# Mutating a nanobody against a Ylxp-like protein

The target was a Ylxp-like protein from Heliobacteriaceae.

Target sequence: MSVGYSEVSLRIHGVDSLKGKRRVLKSIVERLRGKFNISVAEVDQHDLWQASVIGLAVVSNDRTHIRQVLDAAVRQIEGSGEVDVVAVDTEVF

Starting nanobody, numbered sequentially along the chain: EVQLVESGGGLVQPGGSLRLSCAASGRISSTNPMAWYRQAPGKGRELVAGIIFGGITFYADSVKGRFTISRDNAKNTLYLQMNSLRPEDTAVYYCVAGRSNSVRPLLRAVEDSLYWGQGTLVTVSS

A model of the two together, with the target as the first chain:
Amino acid sequence: MSVGYSEVSLRIHGVDSLKGKRRVLKSIVERLRGKFNISVAEVDQHDLWQASVIGLAVVSNDRTHIRQVLDAAVRQIEGSGEVDVVAVDTEVF
Amino acid sequence: EVQLVESGGGLVQPGGSLRLSCAASGRISSTNPMAWYRQAPGKGRELVAGIIFGGITFYADSVKGRFTISRDNAKNTLYLQMNSLRPEDTAVYYCVAGRSNSVRPLLRAVEDSLYWGQGTLVTVSS
């Protein structure tokens, strides 16, 4: 059983408050959970309006499947239009 | 400030079982990552098992199938059920919690980003 973990650094557009940021992140998180069998949470930069770090976790016996799910999840985030993905750091354990 | 207090360690024969508990006090949420680390005499600390946001669990290869990590969010308590114990499981077991939801400090043992308990000794011996 392996664990895939990605930290995805985001720049968030068009928000001027933490409340606005949380609305954007909630939408992204809900779409990810609705499409993928993964665990998702904001893991850093909670106090910044225009930035966030999102943690993605998936457990599988298949390292290729782990990579495919994490890559697809990042593409889903990129497609939202409200954020830019600045960096992705992935580890499989 | 978070304090972690381990209990449940002791002397047990090979093949036996123990259940470790870690009571967490202070501000720690159900999404903070938590883990058990252990340190055998003369060895470095090693990750034994962890639990992270979404209830995802993971284990060192040496304990898979024998140990089970769990968390009671209502009691703010982390558990480690250890079955089929072997002499090589002898170690001081530490409860560990992250200061944020980020998992990386826990997986890489970044000590400044973690809360550590005092440890509980498990001895597996005939």

All structures and binding outcomes here were computed, and none was tested by experiment.

## Phe53 to Arg and Leu107 to Tyr

In the starting nanobody, Phe53 of CDR2 lay against target Tyr5, Ser39, Val40, Ala41, Gly55 and Ala57, while Leu107 of CDR3 touched target Phe93. Replacing them with Arg and Tyr was predicted to weaken binding greatly, so the start remained the incumbent. No reliable pose emerged. A charge probably suited that largely nonpolar patch poorly, though the mutations were not separated.

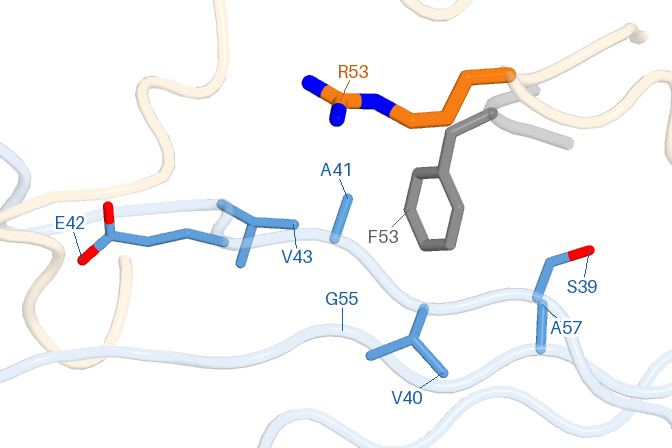
Phe53 to Arg on the earlier pose, with the old side chain gray, the new one orange and target residues, including Ser39, Ala41 and Ala57, blue. Only one of the repeated predictions is pictured each time, with dashes for its possible hydrogen bonds; the description keeps to bonds found in a majority of the models.

## Phe58 to Ile and Ser100 to Thr

Phe58 in CDR2 rested on target Val3, and Ser100 in CDR3 grazed target Val43. With Ile and Thr in their places, predicted affinity rose, and this design became the incumbent. Ile58 reached both Val3 and Phe93 of the target, whereas Thr100 had no steady partner. Better nonpolar packing may have outweighed the polar contacts lost along CDR3.

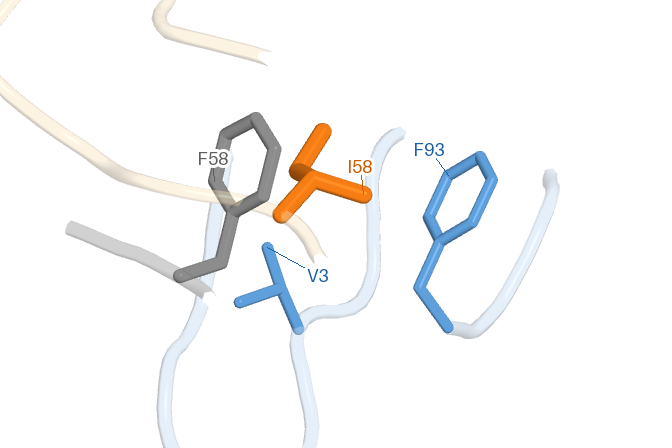
Phe58 to Ile beside target Val3 and Phe93.

## Asn101 to Gly

Asn101 in CDR3, then leaning on target Val43, was cut back to Gly. The modelled interface improved, and the mutation was kept. Gly101 made a backbone-to-backbone hydrogen bond with Val43, and binder Thr100 now touched target Asp44. Removing the side chain probably let the loop settle against the target strand.

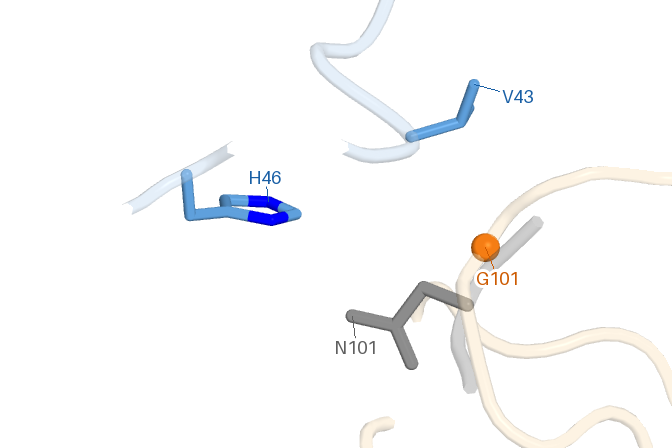
Asn101 to Gly near target Val43 and His46.

## Phe53 to Arg and Arg108 to Lys

Binder Phe53, still covering the patch around target Tyr5, again became Arg, while CDR3's Arg108, salt-bridged to target Glu91, became Lys. Predicted affinity fell sharply. The nanobody took a different pose, with Arg53 paired to target Glu7 and Asp44 and Lys108 against target Phe93. The new salt bridges apparently could not replace the original packing.

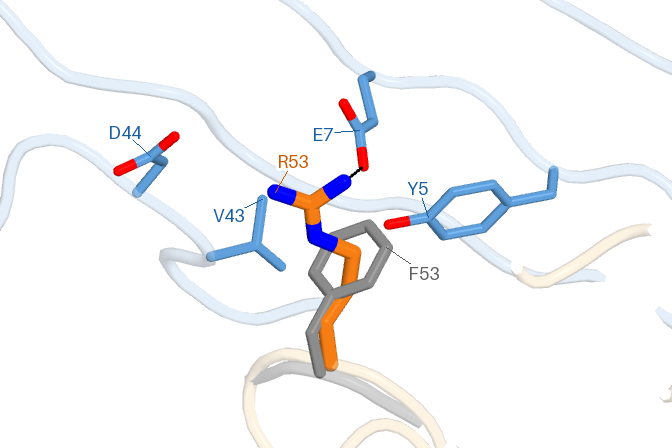
Phe53 to Arg near target Tyr5, Glu7, Val43 and Asp44, with the old binder laid onto the new pose.

## Phe53 to Leu and Gly54 to Asn

The same Phe53 next became Leu, and its neighbour Gly54, which only brushed target Ser39, became Asn. The predicted effect was positive, giving a new incumbent. Leu53 retained target Tyr5, Ser39, Val40, Gly55 and Ala57, Asn54 settled against Ser39, and binder Ile52 reached Tyr5. A smaller hydrophobic residue seemed sufficient, although either mutation could have supplied the gain.

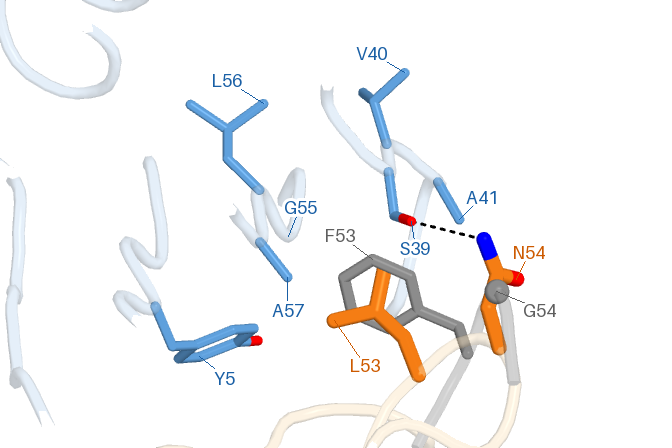
Phe53 to Leu and Gly54 to Asn beside target Tyr5, Ser39, Val40 and Ala57.

## Gly101 to Ser and Val103 to Ile

In CDR3, Gly101 was bonded to the backbone of target Val43, while Val103 touched target Tyr5 and made a backbone hydrogen bond to Glu7. Enlarging them to Ser and Ile made the modelled interface deteriorate badly. Ile103 preserved its contacts, and Ser101 still bonded to Val43, but no longer backbone to backbone. Binder Thr100 also lost a hydrogen bond to target Asp44, suggesting that added bulk displaced the loop.

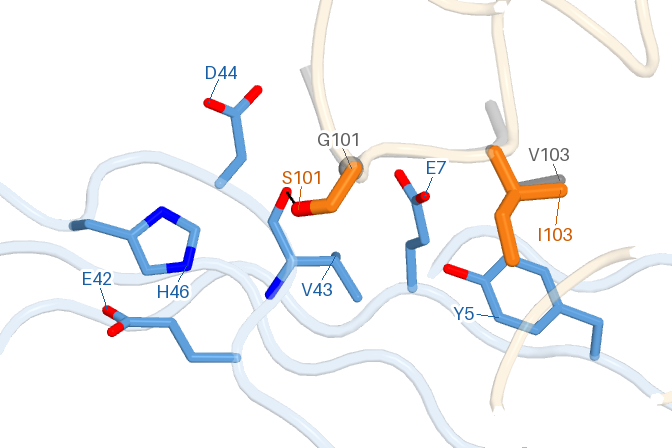
Gly101 to Ser and Val103 to Ile with target Tyr5, Glu7, Val43 and Asp44.

## Ser102 to Asn and Arg104 to Leu

CDR3's Ser102 hydrogen-bonded to target Glu7 and the Val43 backbone, and its Arg104 formed a salt bridge with target Asp89. Changing them to Asn and Leu was predicted to weaken binding. Leu104 lay against target Tyr5, Glu7, Asp89 and Glu91, while Asn102 made neither of serine's bonds. Exchanging polar bonds for packing was probably a poor trade on this acidic surface.

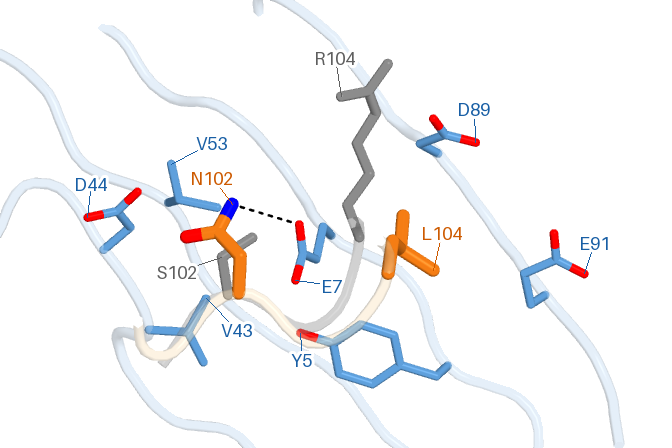
Ser102 to Asn and Arg104 to Leu among target Tyr5, Glu7, Asp44 and Asp89.

## Arg104 to His

Binder Arg104, which also held target Glu7 through its own backbone, was then mutated alone to His. The predicted effect was strongly negative. His104 found no lasting contact, and binder Thr100 lost its bond to target Asp44. A short, mostly neutral ring may have fitted poorly among the carboxylates.

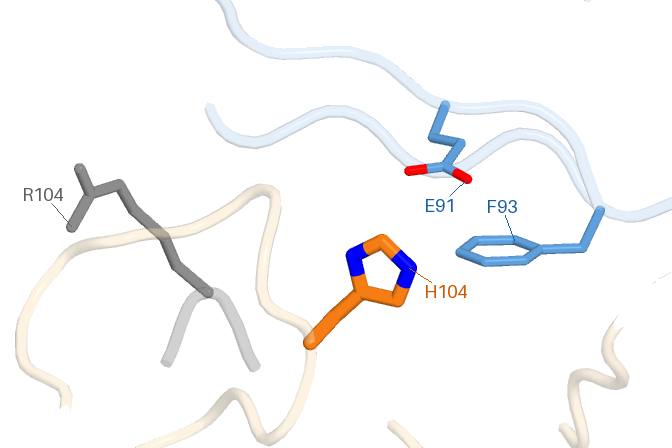
Arg104 to His near target Glu91 and Phe93, with the old binder laid onto the new pose.

## Ile56 to Trp and Ile58 to Trp

Both CDR2 isoleucines touched target Val3, and Ile58 also met target Phe93. With Trp at both positions, predicted affinity fell steeply. The complex could not be modelled with confidence, so crowding by the two large rings was only a plausible explanation.

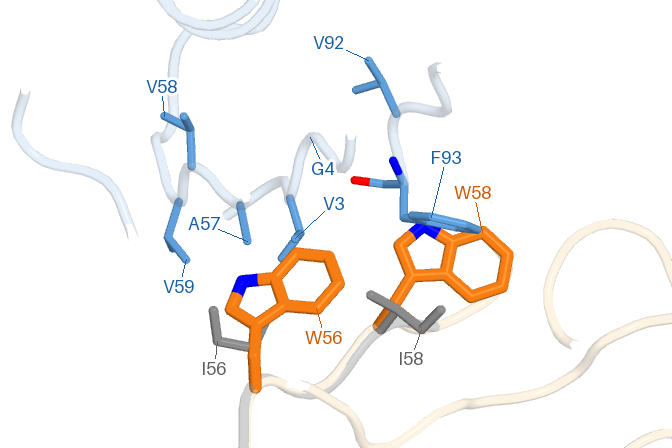
Ile56 to Trp and Ile58 to Trp on the earlier pose, near target Val3, Val59 and Phe93.

## Leu53 to Trp and Ser102 to Asn

This design put Trp at binder Leu53, on the target's Tyr5 patch, and Asn at binder Ser102, the partner of target Glu7 and Val43. Binding was predicted to be much weaker. There was no trustworthy pose to inspect, but excess bulk at 53 or lost hydrogen bonds at 102 could have contributed.

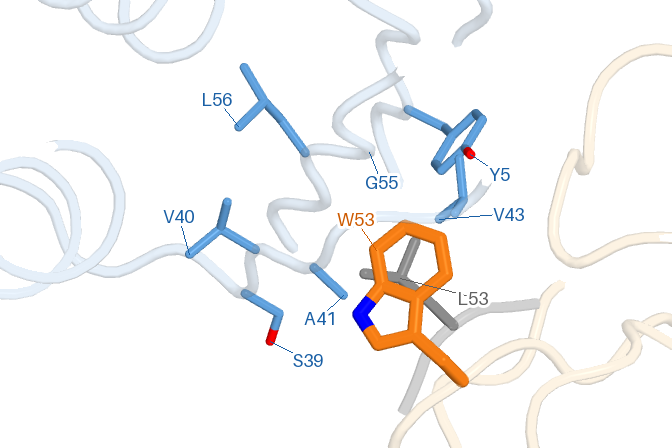
Leu53 to Trp with target Tyr5, Ser39, Ala41 and Gly55.

## Thr100 to Ser and Gly101 to Asn

Binder Thr100 and Gly101, hydrogen-bonded to target Asp44 and Val43 respectively, reverted to their starting identities. The modelled interface deteriorated markedly. Ser100 hardly reached Asp44, and Asn101 touched Val43 without the backbone bond, consistent with glycine allowing a closer approach.

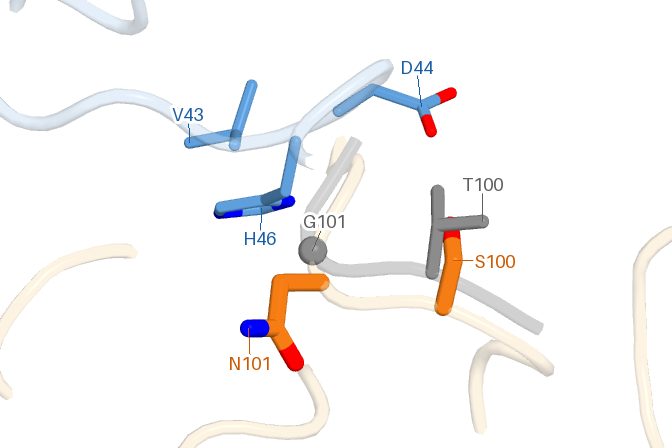
Thr100 to Ser and Gly101 to Asn beside target Val43, Asp44 and His46.

## Leu53 to Tyr and Asn54 to Ser

Binder Leu53 and Asn54, which shared contact with target Ser39, became Tyr and Ser. The pair was predicted to weaken binding substantially. Tyr53 hydrogen-bonded to the target backbone at Ser39 and Gly55 but left Tyr5 and Ala57 for Ala41 and Val43, and Ser54 scarcely touched Ser39. Accommodating the hydroxyl may have drawn the ring away from better packing.

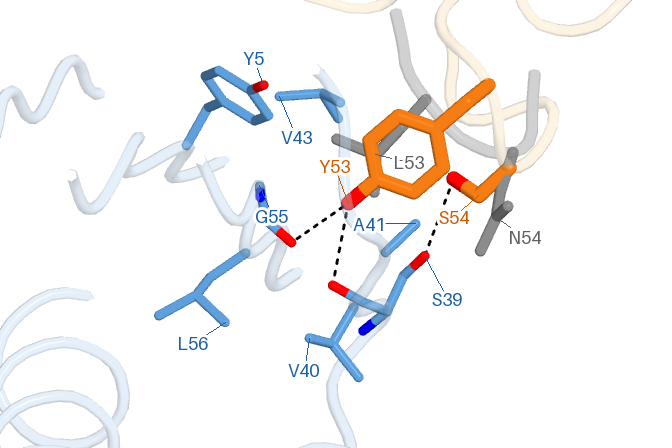
Leu53 to Tyr and Asn54 to Ser near target Ser39, Ala41, Val43 and Gly55.

## Asn54 to Asp and Gly101 to Asn

Asp replaced binder Asn54, which lay against target Ser39, and Asn replaced binder Gly101, the backbone partner of target Val43. Predicted affinity fell. Asp54 gained a hydrogen bond to Ser39, but binder positions 100 and 101 lost theirs to target Asp44 and Val43, probably the greater cost.

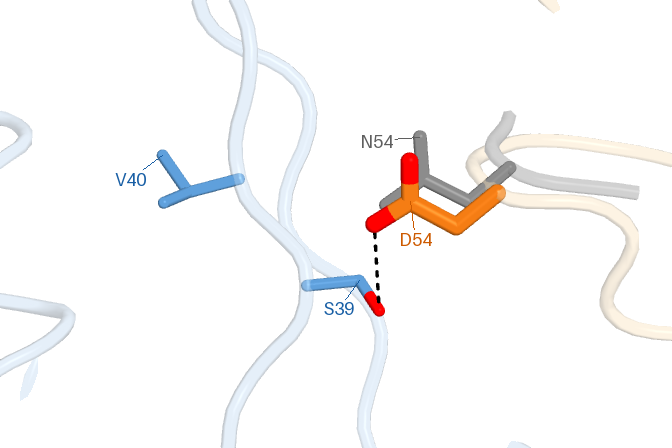
Asn54 to Asp beside target Ser39 and Val40.

## Ile52 to Arg and Leu107 to Ser

Ile52 in CDR2 touched target Tyr5, and Leu107 in CDR3 lay against target Glu91 and Phe93. Substituting Arg and Ser had a large negative predicted effect. No dependable pose remained, perhaps because both mutations removed hydrophobic groups from beside the target's aromatic rings.

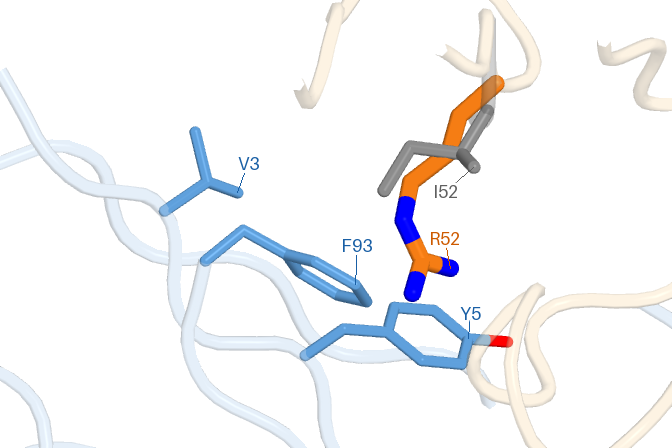
Ile52 to Arg on the earlier pose, near target Val3, Tyr5 and Phe93.

## Leu53 to Asn

Binder Leu53, seated among target Tyr5, Ser39, Val40, Gly55 and Ala57, was changed alone to Asn. The modelled interface deteriorated severely. Asn53 made a hydrogen bond to Ser39 but retained none of the packing. Since the two residues are similar in size, this pointed to a need for hydrophobicity.

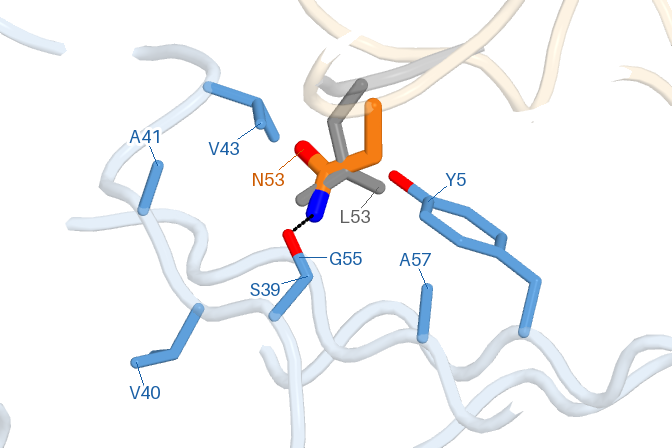
Leu53 to Asn with target Tyr5, Ser39, Gly55 and Ala57.

## Ile56 to Gln and Gly101 to Tyr

Binder Ile56, in contact with target Val3, became Gln, and binder Gly101, bonded to target Val43, became Tyr. Predicted affinity dropped far below the incumbent's. The pose was too uncertain to explain why, though a polar group beside valine and a large ring in place of glycine were both likely liabilities.

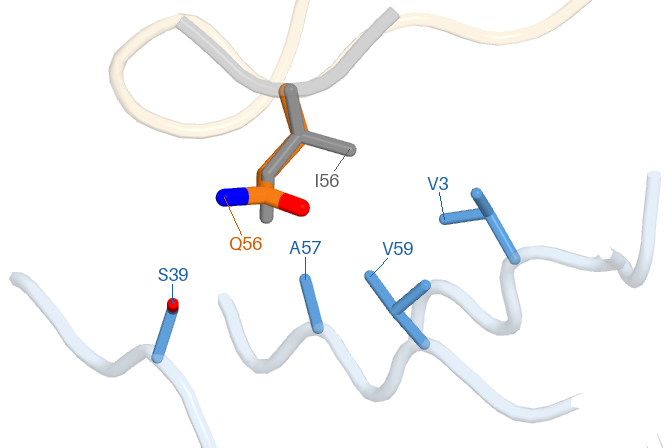
Ile56 to Gln on the earlier pose, near target Val3, Ser39, Ala57 and Val59.

## Arg104 to Lys and Leu107 to Tyr

The incumbent was still the design that had introduced Leu53 and Asn54. Its Arg104, salt-bridged to target Asp89, became Lys, and its Leu107, against target Glu91 and Phe93, became Tyr. These mutations were predicted to strengthen binding and were kept.

Lys104 lost the salt bridge but still touched Asp89 and kept its backbone bond to target Glu7. Tyr107 retained leucine's partners, reached target Tyr5 and hydrogen-bonded to Asp89. Binder Arg108 gained a salt bridge with Glu91 and a bond to the backbone of target Thr90. Tyrosine plausibly suited this mixed aromatic and acidic surface, though it was never tested alone. Its presence here suggested that Arg53 had been the main problem in the first design.

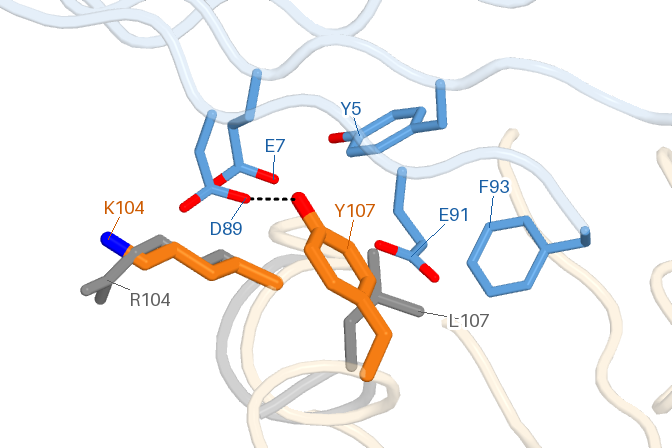
Arg104 to Lys and Leu107 to Tyr among target Tyr5, Glu7, Asp89, Glu91 and Phe93.

## The final design and what the predictions favored

That last design was the best overall, with predicted binding far stronger than at the start. It carried Phe53 to Leu, Gly54 to Asn, Phe58 to Ile, Ser100 to Thr, Asn101 to Gly, Arg104 to Lys and Leu107 to Tyr.

Final sequence: EVQLVESGGGLVQPGGSLRLSCAASGRISSTNPMAWYRQAPGKGRELVAGIILNGITIYADSVKGRFTISRDNAKNTLYLQMNSLRPEDTAVYYCVAGRTGSVKPLYRAVEDSLYWGQGTLVTVSS

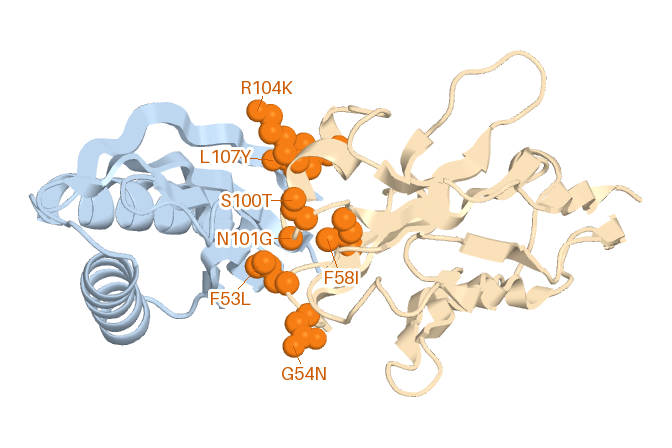
The final complex, with the target pale blue, the binder pale orange and side chains that differ from the start as orange spheres.

In CDR2, the predictions favored moderately sized hydrophobic side chains: Leu at 53, where Phe also served, against target Tyr5, Ser39 and Ala57, and Ile at 56 and 58 over target Val3, Val59 and Phe93.

In CDR3, they favored Thr100, Gly101 and Ser102, small residues that hydrogen-bonded to target Val43, Asp44 and Glu7, with the clearest evidence for glycine. Farther along, the preferred combination was a flexible, positively charged residue at 104, Tyr107 and Arg108, facing the acidic target strand that bears Asp89 and Glu91.

They disfavored polar or charged residues at binder position 53, a side chain at 101 and His at 104. Designs with Trp in CDR2 or Asn at 102 also fared poorly, although only in paired mutations. New hydrogen bonds or salt bridges generally did not repay the loss of nonpolar packing or backbone pairing.